Client: How does a small binder grip a site where greasy side chains lie among charges of both signs? The target is an archaeal thioredoxin-like fold domain-containing protein, and I have a 64-residue minibinder.

Target sequence: MSHTRRAYLTTLSAAATVGVAGCTGGSGDGPGATSHDCDIADRDPVATLPQPVAGPSDAAVTVDVFEDFACPHCADFTTGGLSRLKDEYLDGGNVRFRHFDLPIPVSEWSGRVANAARSVQDTQGDAAFFEFSLAAYENIDNYSWQLIGDLAADVGADPCRTLSDASSETYEPVLNDNRETGSSRGVESTPAIFVNDTLIEPPEAGGWYDPVSSEIEATL

Starting binder: MKKKVKEIRYLEDDKVYFAFPEILKMLAKKVGLDYDEDVDEVVRLGNGKYVVFDNDNNPYEVEL

Co-folded model of the target and the binder:
């Protein structure tokens, strides 16, 4: 980065700390403007967190799923084909499903919802992460700070902690590591699904269930 | 020969990260730049905010 650009960016950081004084008031929108009545805190970044996993850690087959929470195709997969795959394969004990964040981003909600979901994982565990994730995708057209707080509470997480983490982007280092993993594995779009080391080609027609199921069966 | 930007610099840690063409094209379009010709660097400020620099060091602040 050039000296001129660094100097410009330094002035942006200084201007942000000065704040705008005035009678115009703040926005009525934001993480603190929910029915959860939170004091939104600045949160220190978390450098590492294990990937969320459904299924046994020693499963012979791992299905890796790279997604952006604001991607409509990811919502279609998660609420459809992925749910069907989990229904069929989790109980057998030979298949596990592992989540990777891959915010494009599609919108500002890509990062916000991903950080919220990782907050849920960090405080409540992997099962709560997947419950939160499914509920988020089911509500993809209605993302808001209120929804994030509500979904956090529904899975037993503290809505105020979750909103603070989403606002602070607490897990951005984890999201960046996941994005770099996707890049190194050749991921160019979301959703991206691997069965072990095999990247499943996106179907031209139909859904993801058939191609992913076929590769799971071939690998078992 | 202009090489296309494939990464975004994060202001908070001063590191560069892989970036999808879709976000780079969207940011360029929002500020009236041609991604293929005019974009030299993209910096992420956080919370959906970015700065795009053109080849002449002009900054363009943009939000998603």
């Amino acid at each position: 980065m050039s000296h001129t650009r660094r100097a410009y960016l330094t002035t942006l950081s200084a201007a942000a700390t000065v704040g705008v004084a005035g009678c115009t008031g703040g926005s009525g929108d934001g993480p603190g403007a929910t029915s959860h009545d939170c004091d939104i805190a600045d949160r220190d970044p978390v450098a590492t967190l294990p990937q969320p996993v459904a299924g046994p850690s020693d499963a012979a087959v791992t299905v890796d799923v790279f997604e952006d929470f604001a991607c409509p195709h990811c919502a279609d997969f998660t609420t459809g084909g992925l749910s069907r795959l989990k229904d069929e394969y989790l109980d057998g004990g030979n298949v596990r499903f592992r989540h990777f964040d891959l915010p494009i981003p599609v919108s500002e909600w890509s990062g916000r919802v991903a950080n919220a979901a990782r907050s849920v994982q960090d405080t409540q565990g992997d099962a709560a992460f997947f419950e939160f994730s499914l509920a988020a995708y089911e509500n993809i057209d209605n993302y808001s700070w209120q929804l994030i707080g509500d979904l956090a509470a529904d899975v037993g997480a503290d809505p105020c902690r979750t909103l603070s983490d989403a606002s602070s982007e607490t897990y951005e280092p984890v999201l960046n590591d996941n994005r770099e993993t996707g890049s190194s594995r050749g991921v160019e779009s979301t959703p991206a699904i691997f069965v072990n080391d095999t990247l499943i080609e996106p179907p031209e027609a139909g859904g993801w269930y058939d191609p992913v199921s076929s590769e799971i069966e071939a690998t078992l | 020969m202009k090489k296309k930007v494939k990464e975004i610099r994060y202001l908070e840690d001063d590191k560069v990260y892989f970036a999808f063409p879709e976000i780079l094209k969207m940011l360029a379009k929002k500020v009236g730049l041609d991604y293929d010709e005019d974009v030299d660097e993209v910096v992420r400020l956080g919370n959906g905010k970015y700065v795009v620099f053109d080849n002449d060091n002009n900054p363009y602040e943009v939000e998603l």

Consultant: It has to cover hydrophobic surface without leaving buried polar groups unpaired. All structures and binding changes here come from computation, not experiment. Each variant is compared with the incumbent, the best design so far.

Client: What happens with Phe20 to Val plus Phe53 to Gln?

Consultant: Phe20, in a binder loop, touches the target's Leu102, Ile104, Arg179 and Glu188, while Phe53, on strand 4, covers target Arg5, Tyr8 and Leu9. The predicted loss is large. No reliable pose emerges, perhaps because two aromatic contacts go at once.

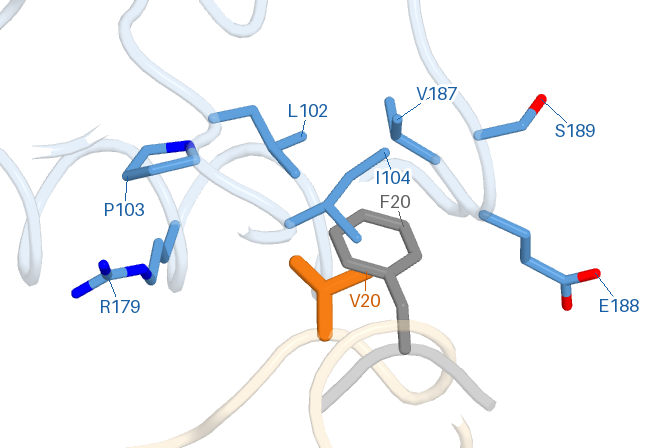
Phe20 to Val, with the old side chain gray, the new one orange, and target residues including Leu102 and Ile104 blue. In every panel, a dashed line is a polar contact in that particular model; the text goes by what most predictions agree on, which may be fewer bonds.

Client: And Phe20 to Val with Tyr10 to His?

Consultant: Besides that loop site, this alters strand 1, where Tyr10 hydrogen-bonds to target Glu172 and Asn176. It scores far below the incumbent, with no dependable placement. Valine is the shared suspect, but it is never tested alone.

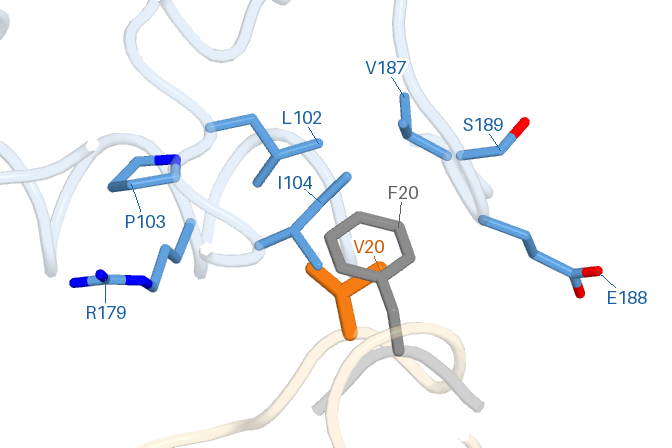
Phe20 to Val beside target Ile104, Arg179 and Glu188.

Client: What about Phe20 to Trp with Ile23 to Asn?

Consultant: Ile23, on the binder's helix, touches target Pro105 and shares target Ile104 with Phe20. A large predicted loss follows, and the pose is uncertain. Tryptophan may be too bulky, or asparagine too polar for this patch.

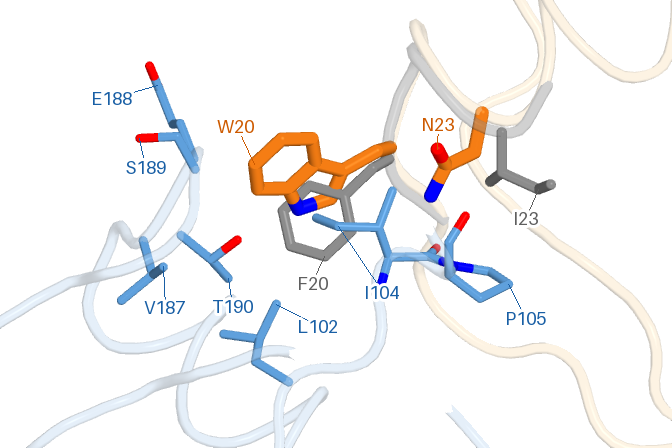
Phe20 to Trp and Ile23 to Asn, overlaid on the earlier pose, near target Ile104 and Pro105.

Client: Phe18 to Tyr with Met26 to Leu?

Consultant: Phe18, on strand 2, rests against target Arg179 and Ser183, while the helix's Met26 grazes target Pro105 and Val106. The variant scores far below the incumbent and has no trustworthy pose. The added hydroxyl might fit poorly, though either mutation could be responsible.

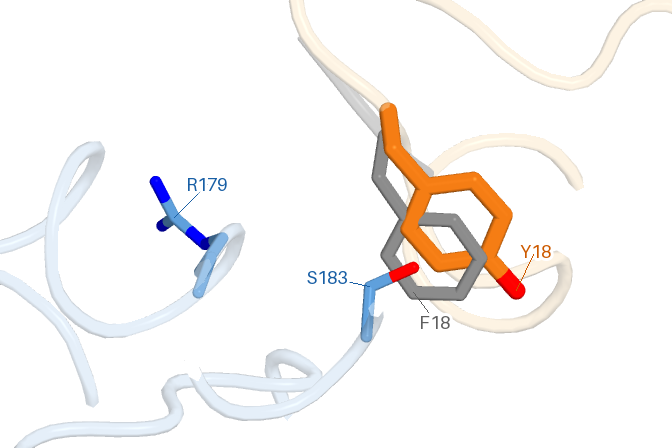
Phe18 to Tyr beside target Arg179 and Ser183.

Client: How does Glu41 to Asn fare?

Consultant: Glu41, on strand 3, forms a salt bridge with target Arg5. This mutation alone brings a large predicted loss. The binder cannot be placed confidently, suggesting that a shorter, neutral amide cannot replace that acid.

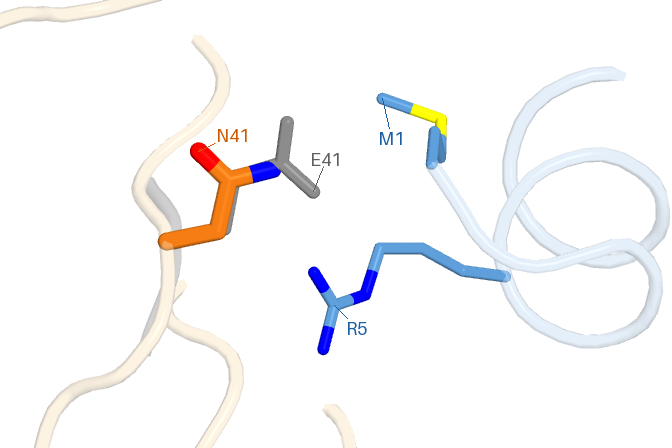
Glu41 to Asn near target Met1 and Arg5.

Client: And Glu12 to Arg?

Consultant: This binder loop residue has no consistent target contact. The variant scores about level. Arginine reaches target Pro45 and the backbone of target Glu169, while binder Phe18 leaves target Arg179, so the changes may cancel. It is not kept.

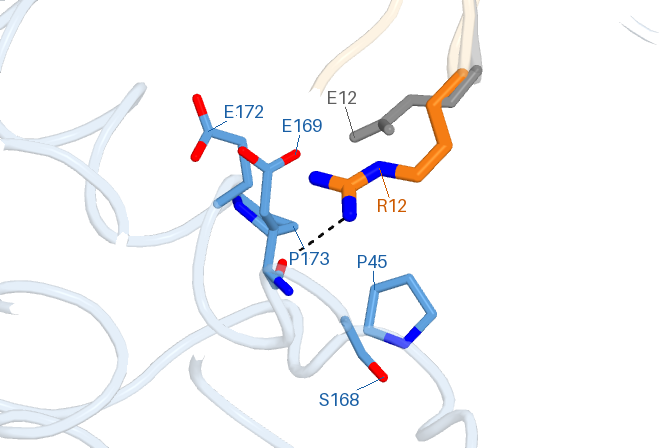
Glu12 to Arg near target Pro45 and Glu169.

Client: What of Arg9 to Leu with Gly46 to His?

Consultant: Arg9, on strand 1, lies against target Met1, and Gly46, on strand 3, brushes target Glu169. The pair gives a large predicted loss and no reliable pose. Those modest contacts do not explain it.

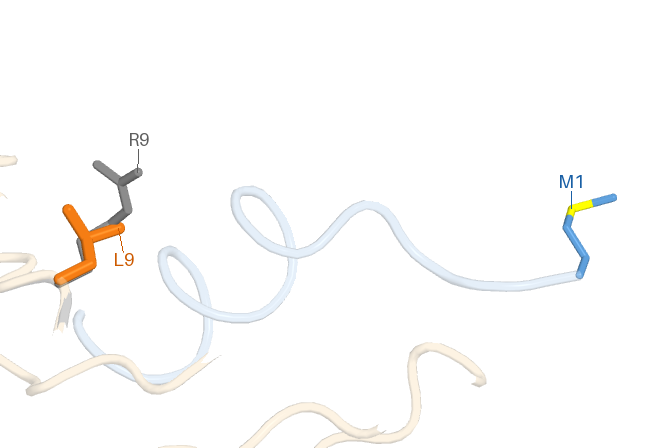
Arg9 to Leu beside target Met1.

Client: Phe20 to Leu with Ile23 to Phe?

Consultant: Both original residues cover the patch around target Ile104. This scores below the incumbent. Leucine touches target Ile104 and Val106 but misses Leu102, Arg179 and Glu188, and the new phenylalanine meets target Pro105 and Ser107. Binder Tyr10 also loses target Asn176, suggesting that the altered shapes shift the interface.

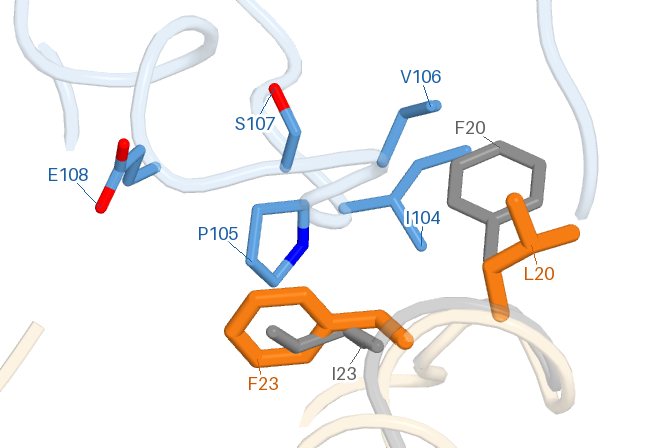
Phe20 to Leu and Ile23 to Phe near target Ile104 and Pro105, with the old binder overlaid on the new pose.

Client: How about Arg9 to Thr with Phe18 to Ser?

Consultant: Arg9 contacts target Met1, and Phe18 target Arg179 and Ser183. The result is a predicted loss. Threonine only skims target Met1, and serine target Glu180, while binder Ile23 leaves target Ile104. Reduced packing probably outweighs a new contact between binder Leu45 and target Leu12.

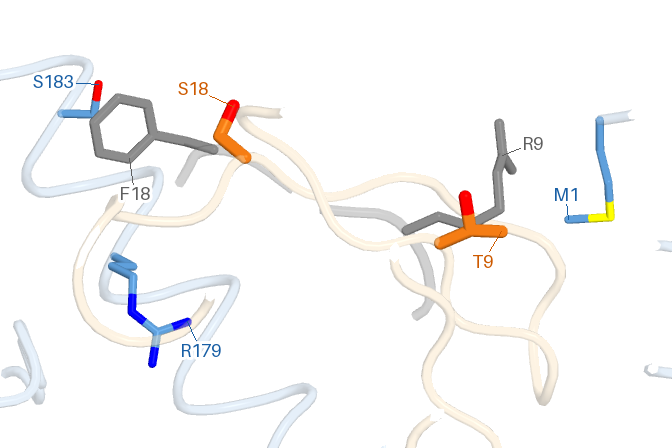
Phe18 to Ser and Arg9 to Thr, with target Met1, Arg179 and Ser183.

Client: And Asn57 to Asp?

Consultant: Asn57, on strand 5, hydrogen-bonds to target Arg5. Predicted binding is essentially unchanged, so the incumbent stays. Aspartate forms a salt bridge with that arginine, but binder Asp14 loses its bridge to target Arg6 and binder Phe18 leaves target Arg179, possibly offsetting it.

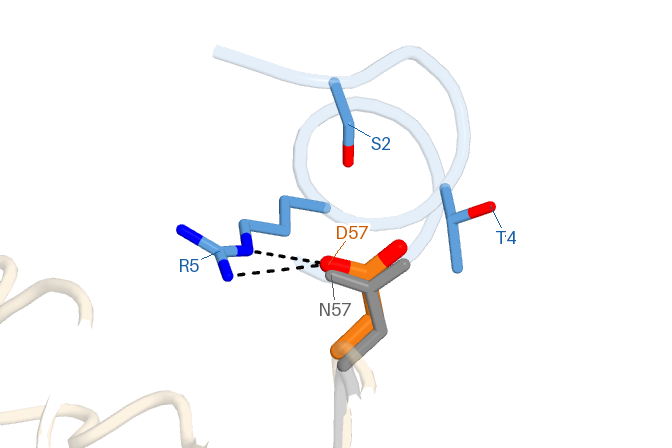
Asn57 to Asp near target Thr4 and Arg5.

Client: What does Phe20 to Tyr do?

Consultant: The original ring sits among target Leu102, Ile104, Arg179 and Glu188. There is a predicted gain, and this becomes the incumbent. Tyrosine keeps those contacts and hydrogen-bonds to the target backbone at Ser183 and Val187. It likely preserves the ring's fit while satisfying nearby polar groups.

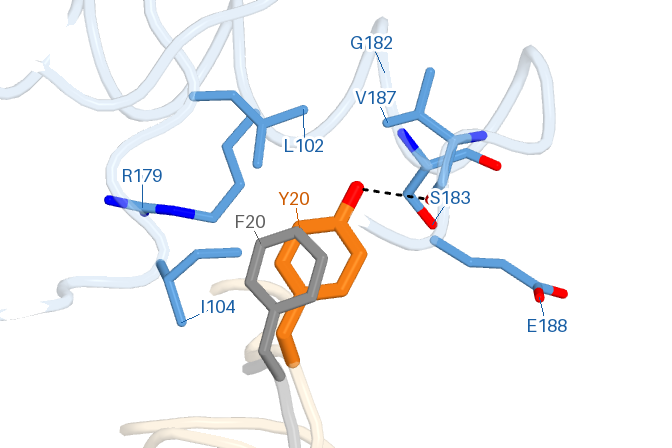
Phe20 to Tyr among target Leu102, Ile104, Ser183 and Val187.

Client: With Tyr20 in place, what about Asp40 to Glu?

Consultant: Asp40, on strand 3, pairs its charge with target Arg5. The variant scores about even and is set aside. Glutamate scarcely reaches that arginine, but other contacts rearrange, and new packing against it by binder Glu41 may compensate.

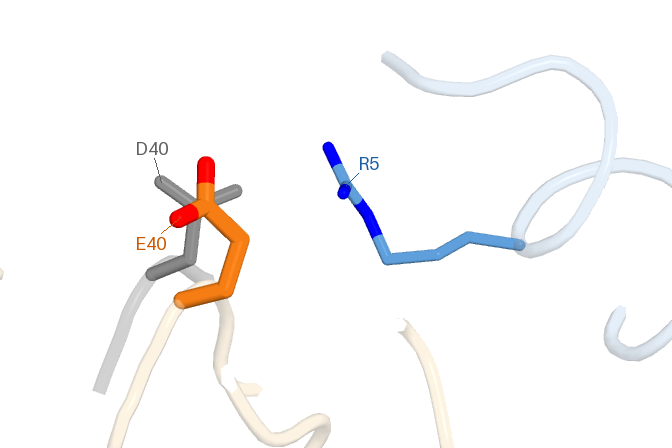
Asp40 to Glu beside target Arg5.

Client: Glu22 to Arg with Asn47 to Val?

Consultant: Glu22, on the helix, grazes target Ile104 and Glu188, while the loop's Asn47 has a backbone hydrogen bond with target Glu169. The pair scores above the incumbent and is carried forward. Arginine lies against target Ile104 and Val106 and bonds to the target backbone at Pro105 and Val106. Valine contacts target Ser168 and Glu169. Binder Phe18 gains a backbone bond to target Glu180, though Tyr20 loses its bond to target Ser183 and Ile23 leaves target Ile104. The added contacts probably outweigh the losses, but neither mutation can be credited alone.

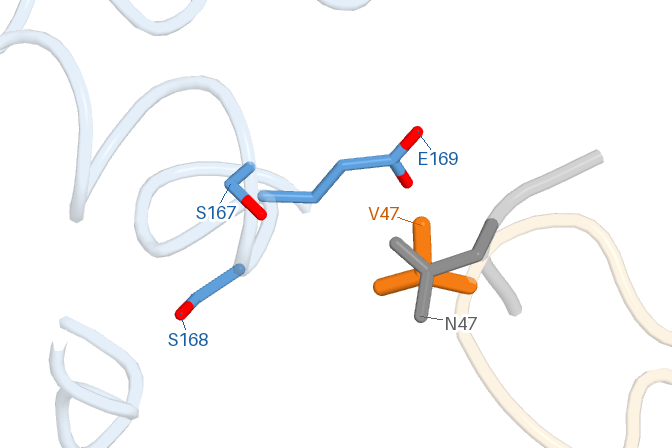
Asn47 to Val near target Ser168 and Glu169.

Client: And Glu41 to Tyr with Arg44 to His?

Consultant: Both strand 3 residues form salt bridges, Glu41 with target Arg5 and Arg44 with target Glu169 and Glu172. The variant scores far below the new incumbent. Its pose is unresolved, plausibly because charge pairing is disrupted at both sites.

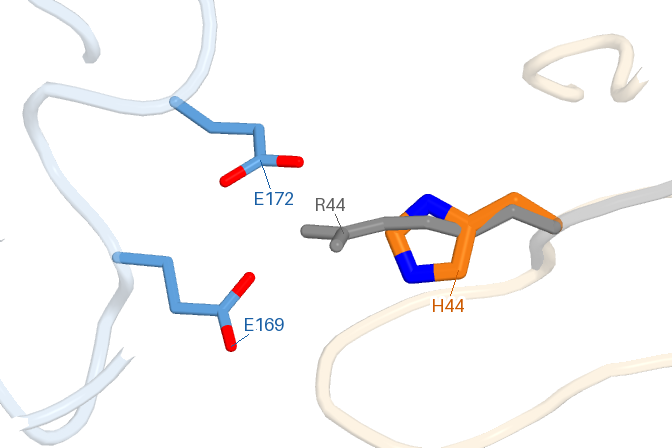
Arg44 to His, overlaid on the earlier pose, beside target Glu169 and Glu172.

Client: What about Tyr17 to Gly with Asp54 to Glu?

Consultant: Tyr17, on strand 2, leans on target Asn176, and Asp54, on strand 4, has a backbone hydrogen bond with target Arg5. A large loss is predicted, without a dependable pose. Glycine removes a ring and may loosen the strand, though its effect is not isolated.

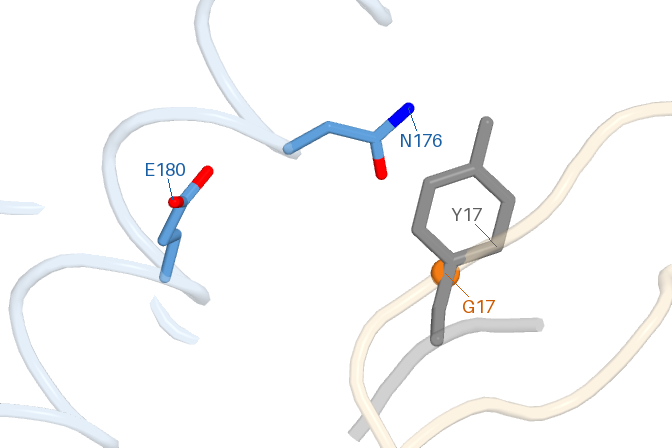
Tyr17 to Gly near target Asn176 and Glu180.

Client: Asp40 to Glu with Phe53 to Trp?

Consultant: Asp40 bridges to target Arg5, and Phe53 covers target Arg5, Tyr8 and Leu9. This roughly ties with the incumbent, which stays. The bridge and ring contacts survive, although binder Asp54 loses its bond to the arginine. Retaining an acid and an aromatic seems sufficient here.

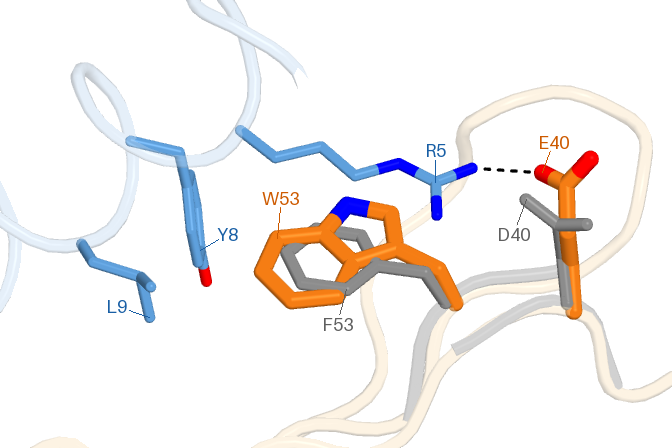
Phe53 to Trp and Asp40 to Glu, with target Arg5, Tyr8 and Leu9.

Client: How does Phe18 to Leu fare?

Consultant: Phe18 now touches target Ser183 and has its backbone bond with target Glu180. The predicted loss is large, with no reliable placement. The flat ring may matter, although the contacts do not explain why the earlier serine variant suffers less.

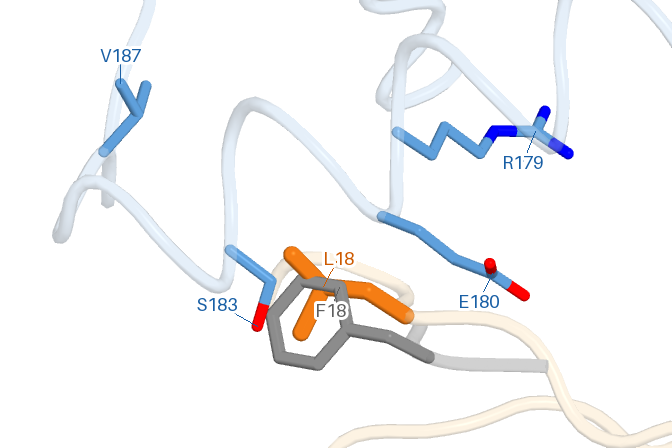
Phe18 to Leu near target Glu180 and Ser183.

Client: Which design is best overall?

Consultant: The one carrying Phe20 to Tyr, Glu22 to Arg and Asn47 to Val. It scores far above the start, with a confidently predicted interface.

Final binder: MKKKVKEIRYLEDDKVYFAYPRILKMLAKKVGLDYDEDVDEVVRLGVGKYVVFDNDNNPYEVEL

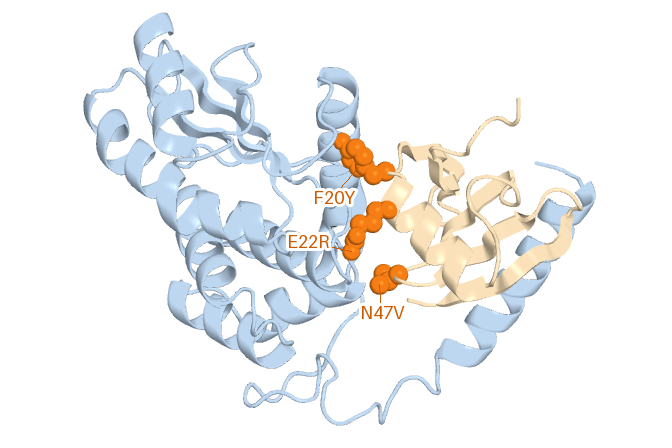
The final complex, with the target pale blue, the binder pale orange and the mutated side chains as orange spheres.

Client: So what does this target want from a binder?

Consultant: The predictions favor fitted aromatic rings: tyrosine at binder position 20, combining packing near target Leu102 and Ile104 with backbone hydrogen bonding, phenylalanine at 18, and phenylalanine or tryptophan at 53. They also favor glutamate at 41, facing target Arg5, and arginine at 22 together with valine at 47. Binder Tyr10, Tyr17, Ile23 and Arg44 look worth keeping, though that evidence comes from paired mutations. Binder positions 12, 40 and 57 tolerate the substitutions tried.

The predictions argue against replacing the binder's Phe18, removing the charge at 41, or, less certainly, putting an aliphatic residue or a bulkier ring at 20.